The target is large ribosomal subunit protein uL29 from an unclassified Chloroflexota bacterium.

Target sequence: MARKSKQRVDELRGLSDQDLAKELEETYRQIFTARLQLSTRQLANTSLARQTRRQLARIKTIQRERELAALHQAAAGDES

Starting nanobody, numbered sequentially along the chain like the target: EVQLVESGGGLVQAGGSLRLSCVASGIKLGKNSNAWYRQPPGNERDWVATIEDSTATYADSVKGRFTVSRDNAKNTLYLQMNSLEPEDTATYYCWDSPRRIWGQGTLVTVSS

Every structure and every effect on binding described here comes from a computer prediction, not a measurement.

What do S54T and T55V do in the binder's CDR2? They make a better predicted binder, which becomes the reference. Position 54 still only grazes target Q73, and V55 rests on target A69 and A70 as threonine did. Replacing a hydroxyl with a methyl plausibly suits that nonpolar patch of helix, though the pair cannot be credited separately.

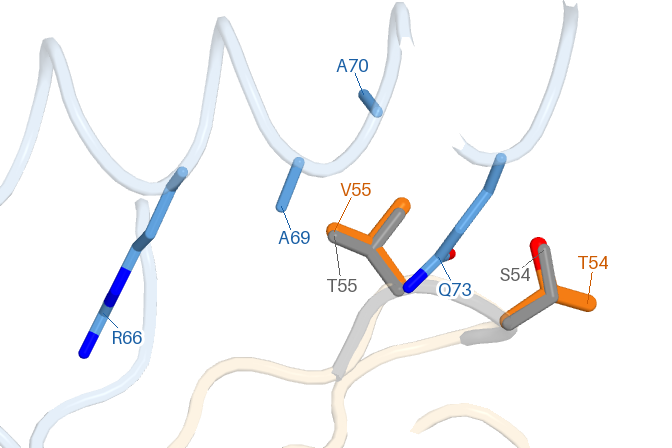
T55V and S54T by target A69, A70 and Q73, with old side chains gray, new ones orange and target residues blue. Here and below, any dashes link polar atoms that lie close in one sampled model; a bond that most other predictions lack is treated as absent in the text.

How does the design take T50R and A56N in CDR2, with R100E in CDR3? It ranks far lower, and no reliable pose emerges. In the reference, T50 hydrogen-bonds to the backbone of target R13, A56 brushes target A69 and Q73, and R100 forms a salt bridge with target D19. Arginine may crowd the first site, while glutamate would face a like charge at the last.

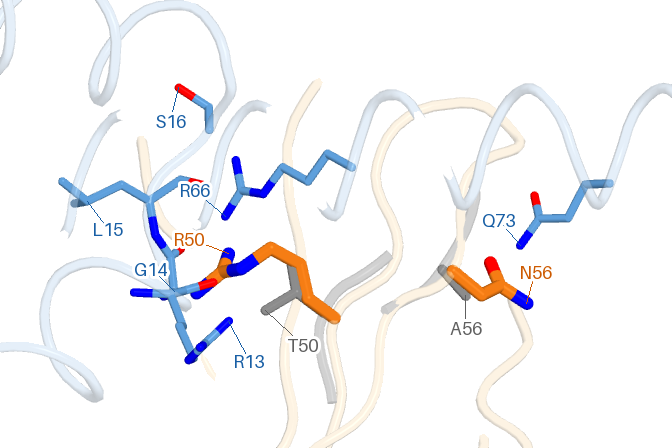
T50R and A56N, overlaid on the earlier pose, near target R13, G14 and Q73.

What about V55M with S97T in CDR3? The pair is predicted to be very damaging, leaving the placement uncertain. Methionine is longer and more flexible than the valine lying on the target's two alanines. Threonine keeps the hydroxyl of S97, which hydrogen-bonds to the backbone of target G14 and S16, but adds a methyl that may not fit.

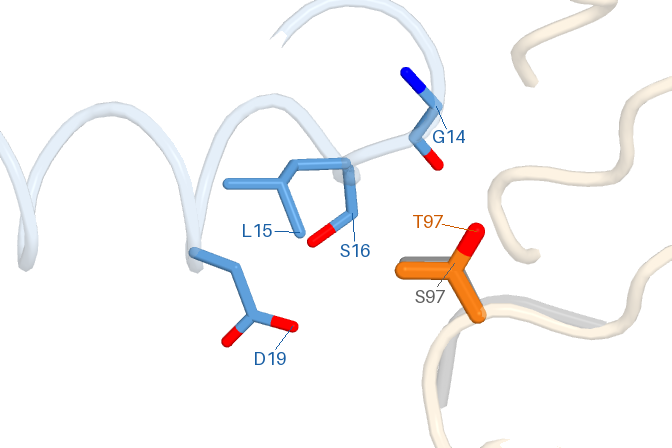
S97T, overlaid on the earlier pose, beside target G14, L15 and S16.

Next, what comes of A56I and S97R? The modelled interface deteriorates sharply, with no trustworthy pose. A56 makes only glancing contact, but that need not mean there is room for isoleucine. Arginine would struggle to mimic the short hydrogen bonds from S97 to the target's loop.

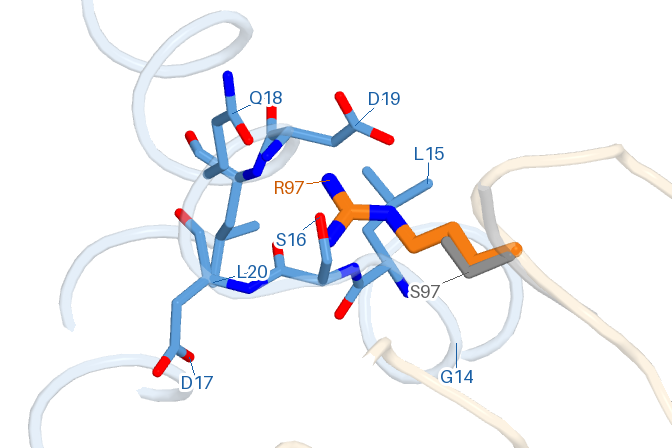
S97R, overlaid on the earlier pose, near target G14, S16 and D19.

How do two prolines fare, S33P in CDR1 and A56P? The result is a far poorer predicted binder that cannot be placed with confidence. S33 sits against target S16, and A56 lies by the target's helix. Proline removes a backbone NH and restricts the chain, so either binder loop may be distorted.

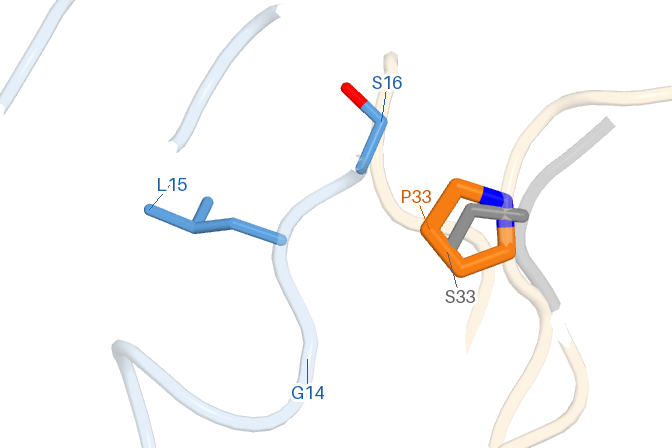
S33P beside target G14, L15 and S16.

And E52D, T54I and R100S together? This variant ranks much lower and lacks a dependable pose. E52 lies against target S16 and D17 and hydrogen-bonds to the backbone of D17, which the shorter aspartate may not reach. Isoleucine removes a hydroxyl near target Q73, and serine cannot keep the salt bridge to target D19.

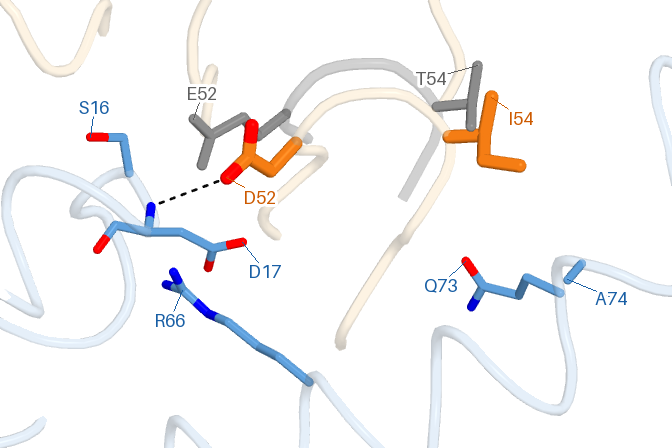
E52D and T54I with target S16, D17 and Q73.

What happens with S33K, T50F and R100T? The combination is predicted to be strongly deleterious, and its docking is unresolved. Lysine and phenylalanine put bulk where small side chains meet target S16 and R13. Phenylalanine also lacks the hydroxyl of T50, while threonine at 100 gives up the charge pairing with target D19.

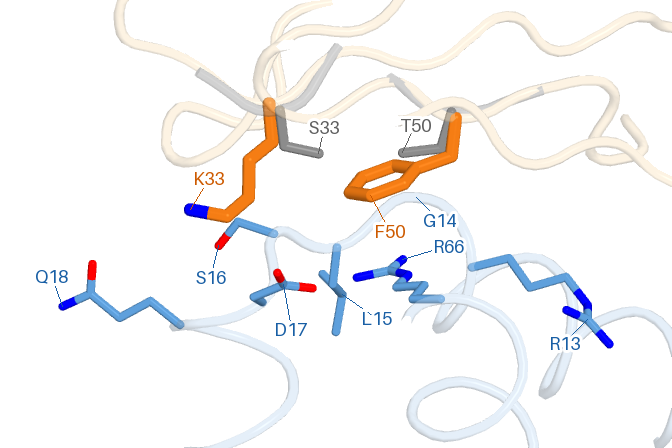
S33K and T50F, overlaid on the earlier pose, near target R13, G14 and S16.

What if R100T is paired with S33Y instead? The design again ranks far below the reference, without a convincing pose. Tyrosine may be too large to lie against target S16. The salt bridge is also given up again, so the two explanations stay entangled.

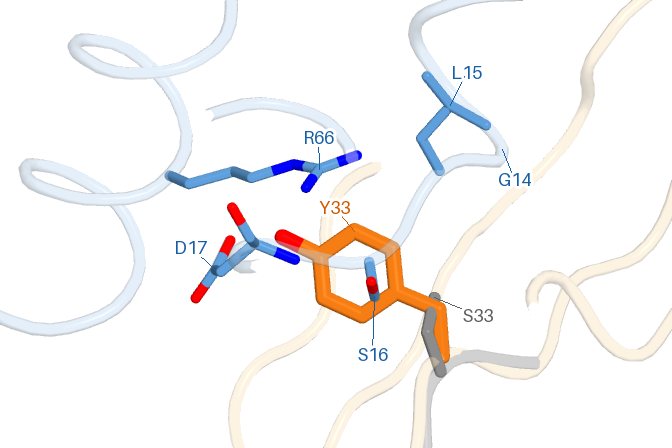
S33Y, overlaid on the earlier pose, beside target G14, L15 and S16.

Where do S33Q, E52Q and A56F lead? They give a much poorer predicted binder with an uncertain position. E52Q looks sensible, since it removes a negative charge close to target D17. However, glutamine changes the hydrogen bonding on offer, and any benefit could be masked by the larger side chains at 33 and 56.

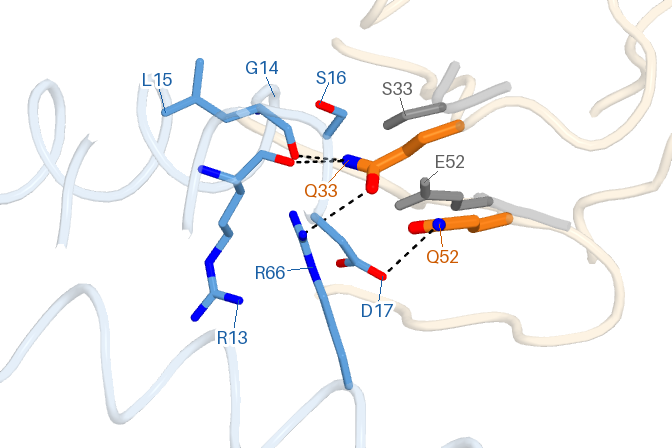
S33Q and E52Q with target S16 and D17.

How about S33A, D53N and P98S, one change in each CDR? The modelled interface improves, and all three pass into the reference. A33 lies on target S16 as serine did, suggesting that small size matters more here than a hydroxyl. Positions 53 and 98 have no lasting target contact before or after. Elsewhere, binder E44 gains contact with target Q7, while S97 loses both hydrogen bonds to the target backbone. These contacts do not clearly explain the gain.

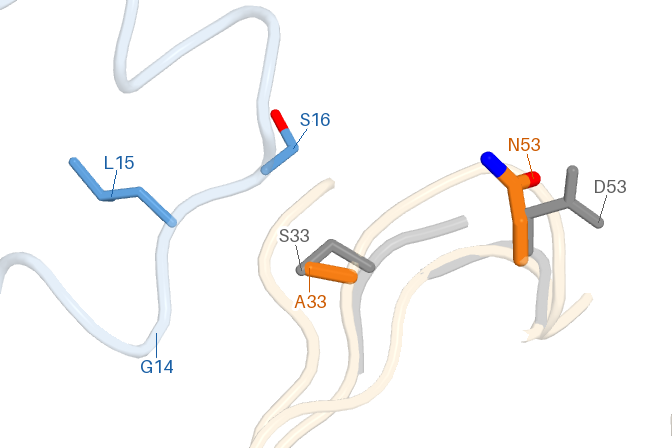
S33A and D53N, with target G14, L15 and S16.

What is the effect of T50A, E52V and T54P, all in CDR2? It is predicted to be severely damaging, and no pose is well supported. Alanine and valine cannot make side-chain hydrogen bonds to the backbone of target R13 and D17. Proline may also disturb the backbone hydrogen bond that T54 now makes to target Q73.

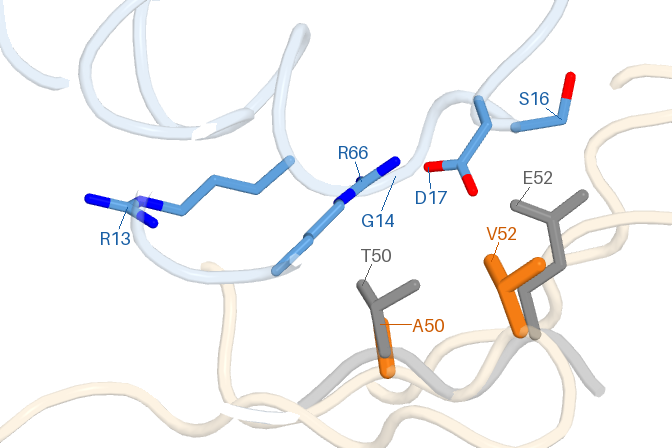
E52V and T50A, overlaid on the earlier pose, near target R13, S16 and D17.

How do E52R, V55I and T57W compare with the reference? They rank far lower, with the complex poorly defined. Arginine might complement target D17 in charge, but it cannot accept a hydrogen bond as glutamate can. Tryptophan greatly enlarges the residue resting on target R66. Isoleucine adds just one carbon over target A69 and A70, and its own effect is hidden.

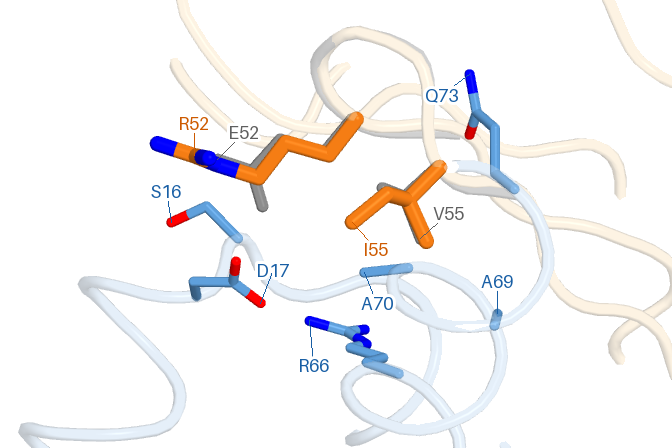
E52R and V55I, overlaid on the earlier pose, with target D17, A69 and A70.

What follows from A33F, E52I and A56L? The modelled interface deteriorates badly and yields no credible pose. Phenylalanine and leucine replace small alanines beside target S16 and A69, and may not fit. Isoleucine at 52 removes the charge conflict with target D17, but also the polar group available to bond with its backbone.

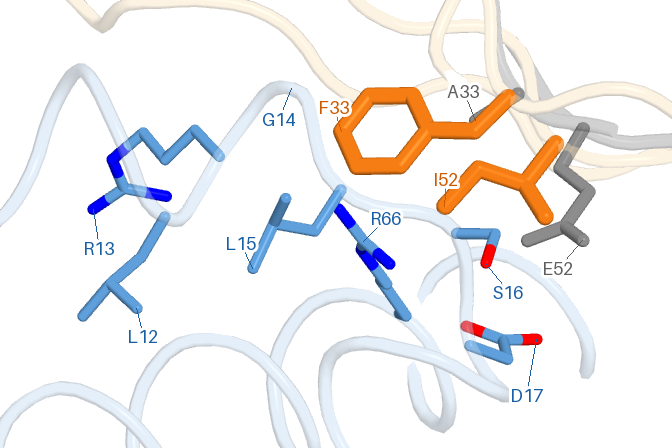
E52I and A33F, overlaid on the earlier pose, near target L15, S16 and D17.

What does V55I do alongside G30K and N32S in CDR1? This set is predicted to be beneficial and becomes the reference. I55 covers target A69 and A70 as valine did, perhaps more fully. Position 30 stays clear of the target, and position 32 loses a faint touch with target S16. Isoleucine is the only one of the three in steady contact, but the CDR1 changes could act through loop shape. Its presence here shifts suspicion for the earlier drop toward E52R and T57W.

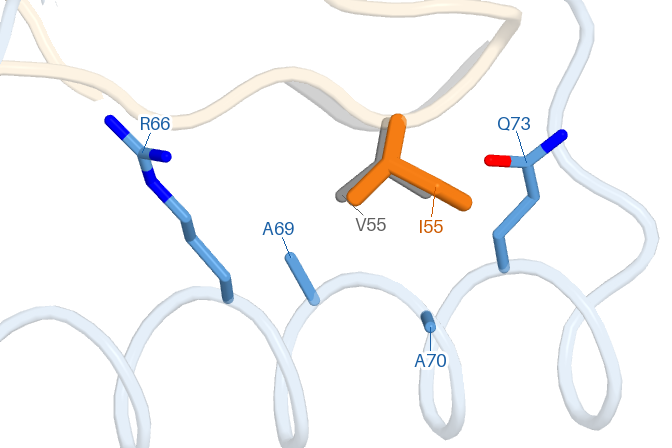
V55I with target R66, A69, A70 and Q73.

How is the design affected by T50K, T54L and S97L? It becomes a far poorer predicted binder, with no reliable placement. In the current reference, T50 hydrogen-bonds to the backbone of target R13, T54 hydrogen-bonds to target Q73, and S97 leans on target L15. Leucine might seem a good partner for L15, but all three changes trade a compact hydroxyl side chain for something larger.

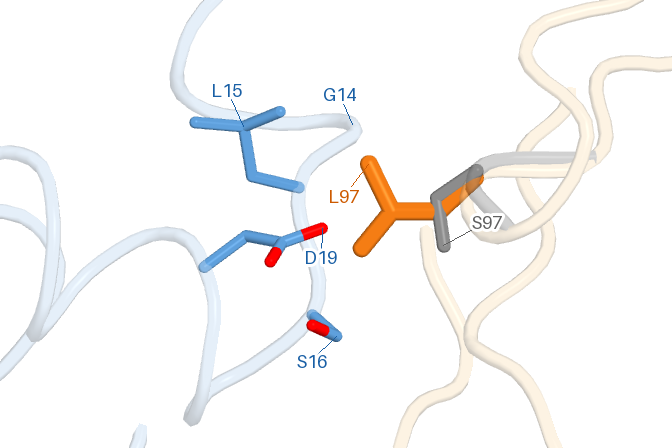
S97L, overlaid on the earlier pose, beside target G14, L15 and S16.

What about A33K, S97G and R100Q? The variant ranks much lower, and its pose is in doubt. R100 now only skims target L15 and D19, so a lost salt bridge is a weak explanation. Lysine may crowd target S16, while glycine removes the side chain touching target L15 and could loosen CDR3.

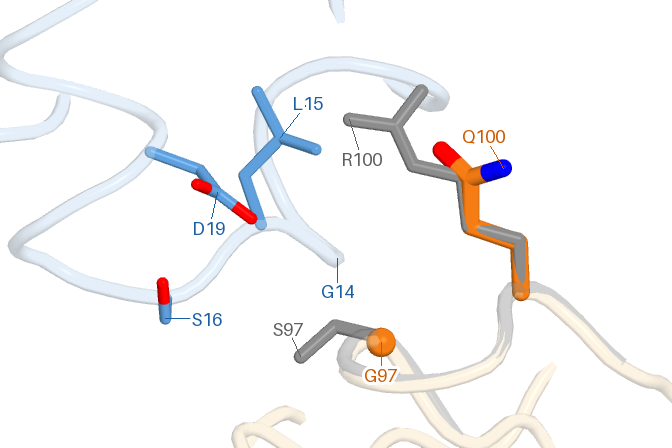
R100Q and S97G, overlaid on the earlier pose, near target L15, S16 and D19.

And how do A33P, I55Y and S97N turn out? They are predicted to be highly deleterious, with no dependable pose, so the reference stands. Tyrosine's ring may fit target A69 and A70 less well than a compact branched side chain. Proline constrains the binder beside target S16, and asparagine adds a larger polar group next to target L15.

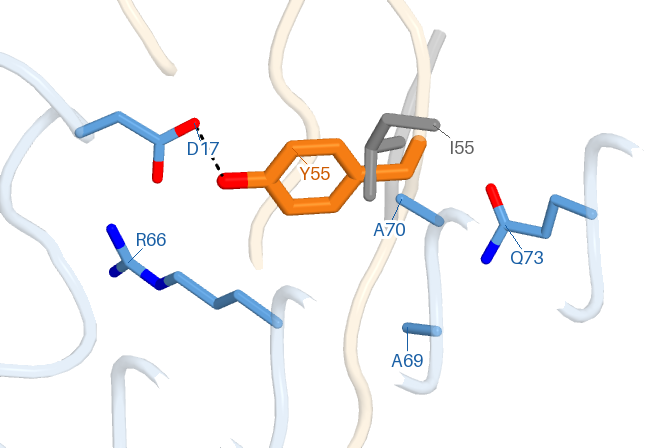
I55Y with target R66, A69, A70 and Q73.

The best design overall carries G30K, N32S, S33A, D53N, S54T, T55I and P98S. It ranks far higher than the starting nanobody, and its interface is predicted with confidence.

Final sequence: EVQLVESGGGLVQAGGSLRLSCVASGIKLKKSANAWYRQPPGNERDWVATIENTIATYADSVKGRFTVSRDNAKNTLYLQMNSLEPEDTATYYCWDSSRRIWGQGTLVTVSS

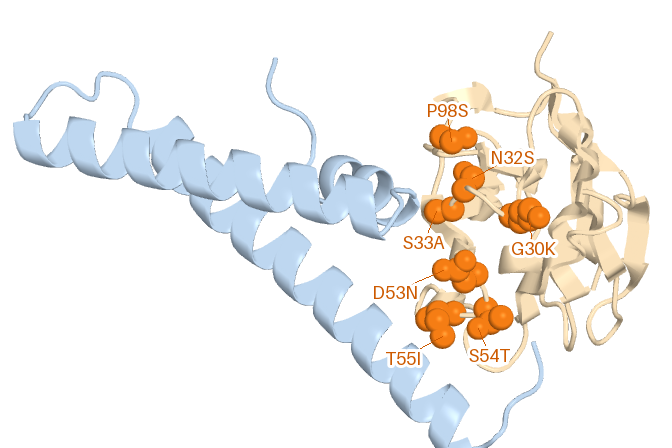
The final complex, with the target pale blue, the binder pale orange and side chains that differ from the start as orange spheres.

So what does this target want? The predictions favor a binder that hydrogen-bonds to the exposed backbone from target D10 to D17. In the framework, Y37 bonds to target D10 and G14, and W47 lies on D10 and R13. Nearby, D46 pairs with target K6 and E44 bonds to target Q7, while W95 in CDR3 meets target G14. None of these binder positions is varied, so their importance is inferred from the model alone.

Among the varied positions, the predictions favor alanine or serine at 33 against target S16, threonine at 50 for the backbone of target R13, and serine at 97 beside target L15. They favor glutamate at 52, despite the like charge of target D17. Along the target's helix, the preferred set is threonine at 54 for Q73, isoleucine or valine at 55 on A69 and A70, a small alanine at 56, and threonine at 57 on R66. Arginine at 100 is safest kept, though its contact fades.

The changes to avoid are bulky side chains at 33 and 56, long or aromatic ones at 55, prolines at the contact positions, and replacements for T50, E52 or S97. Because every round combines changes, these warnings rest on recurring patterns rather than isolated tests. The predicted gains come from modest changes at or beside the interface that keep most of its contacts in place.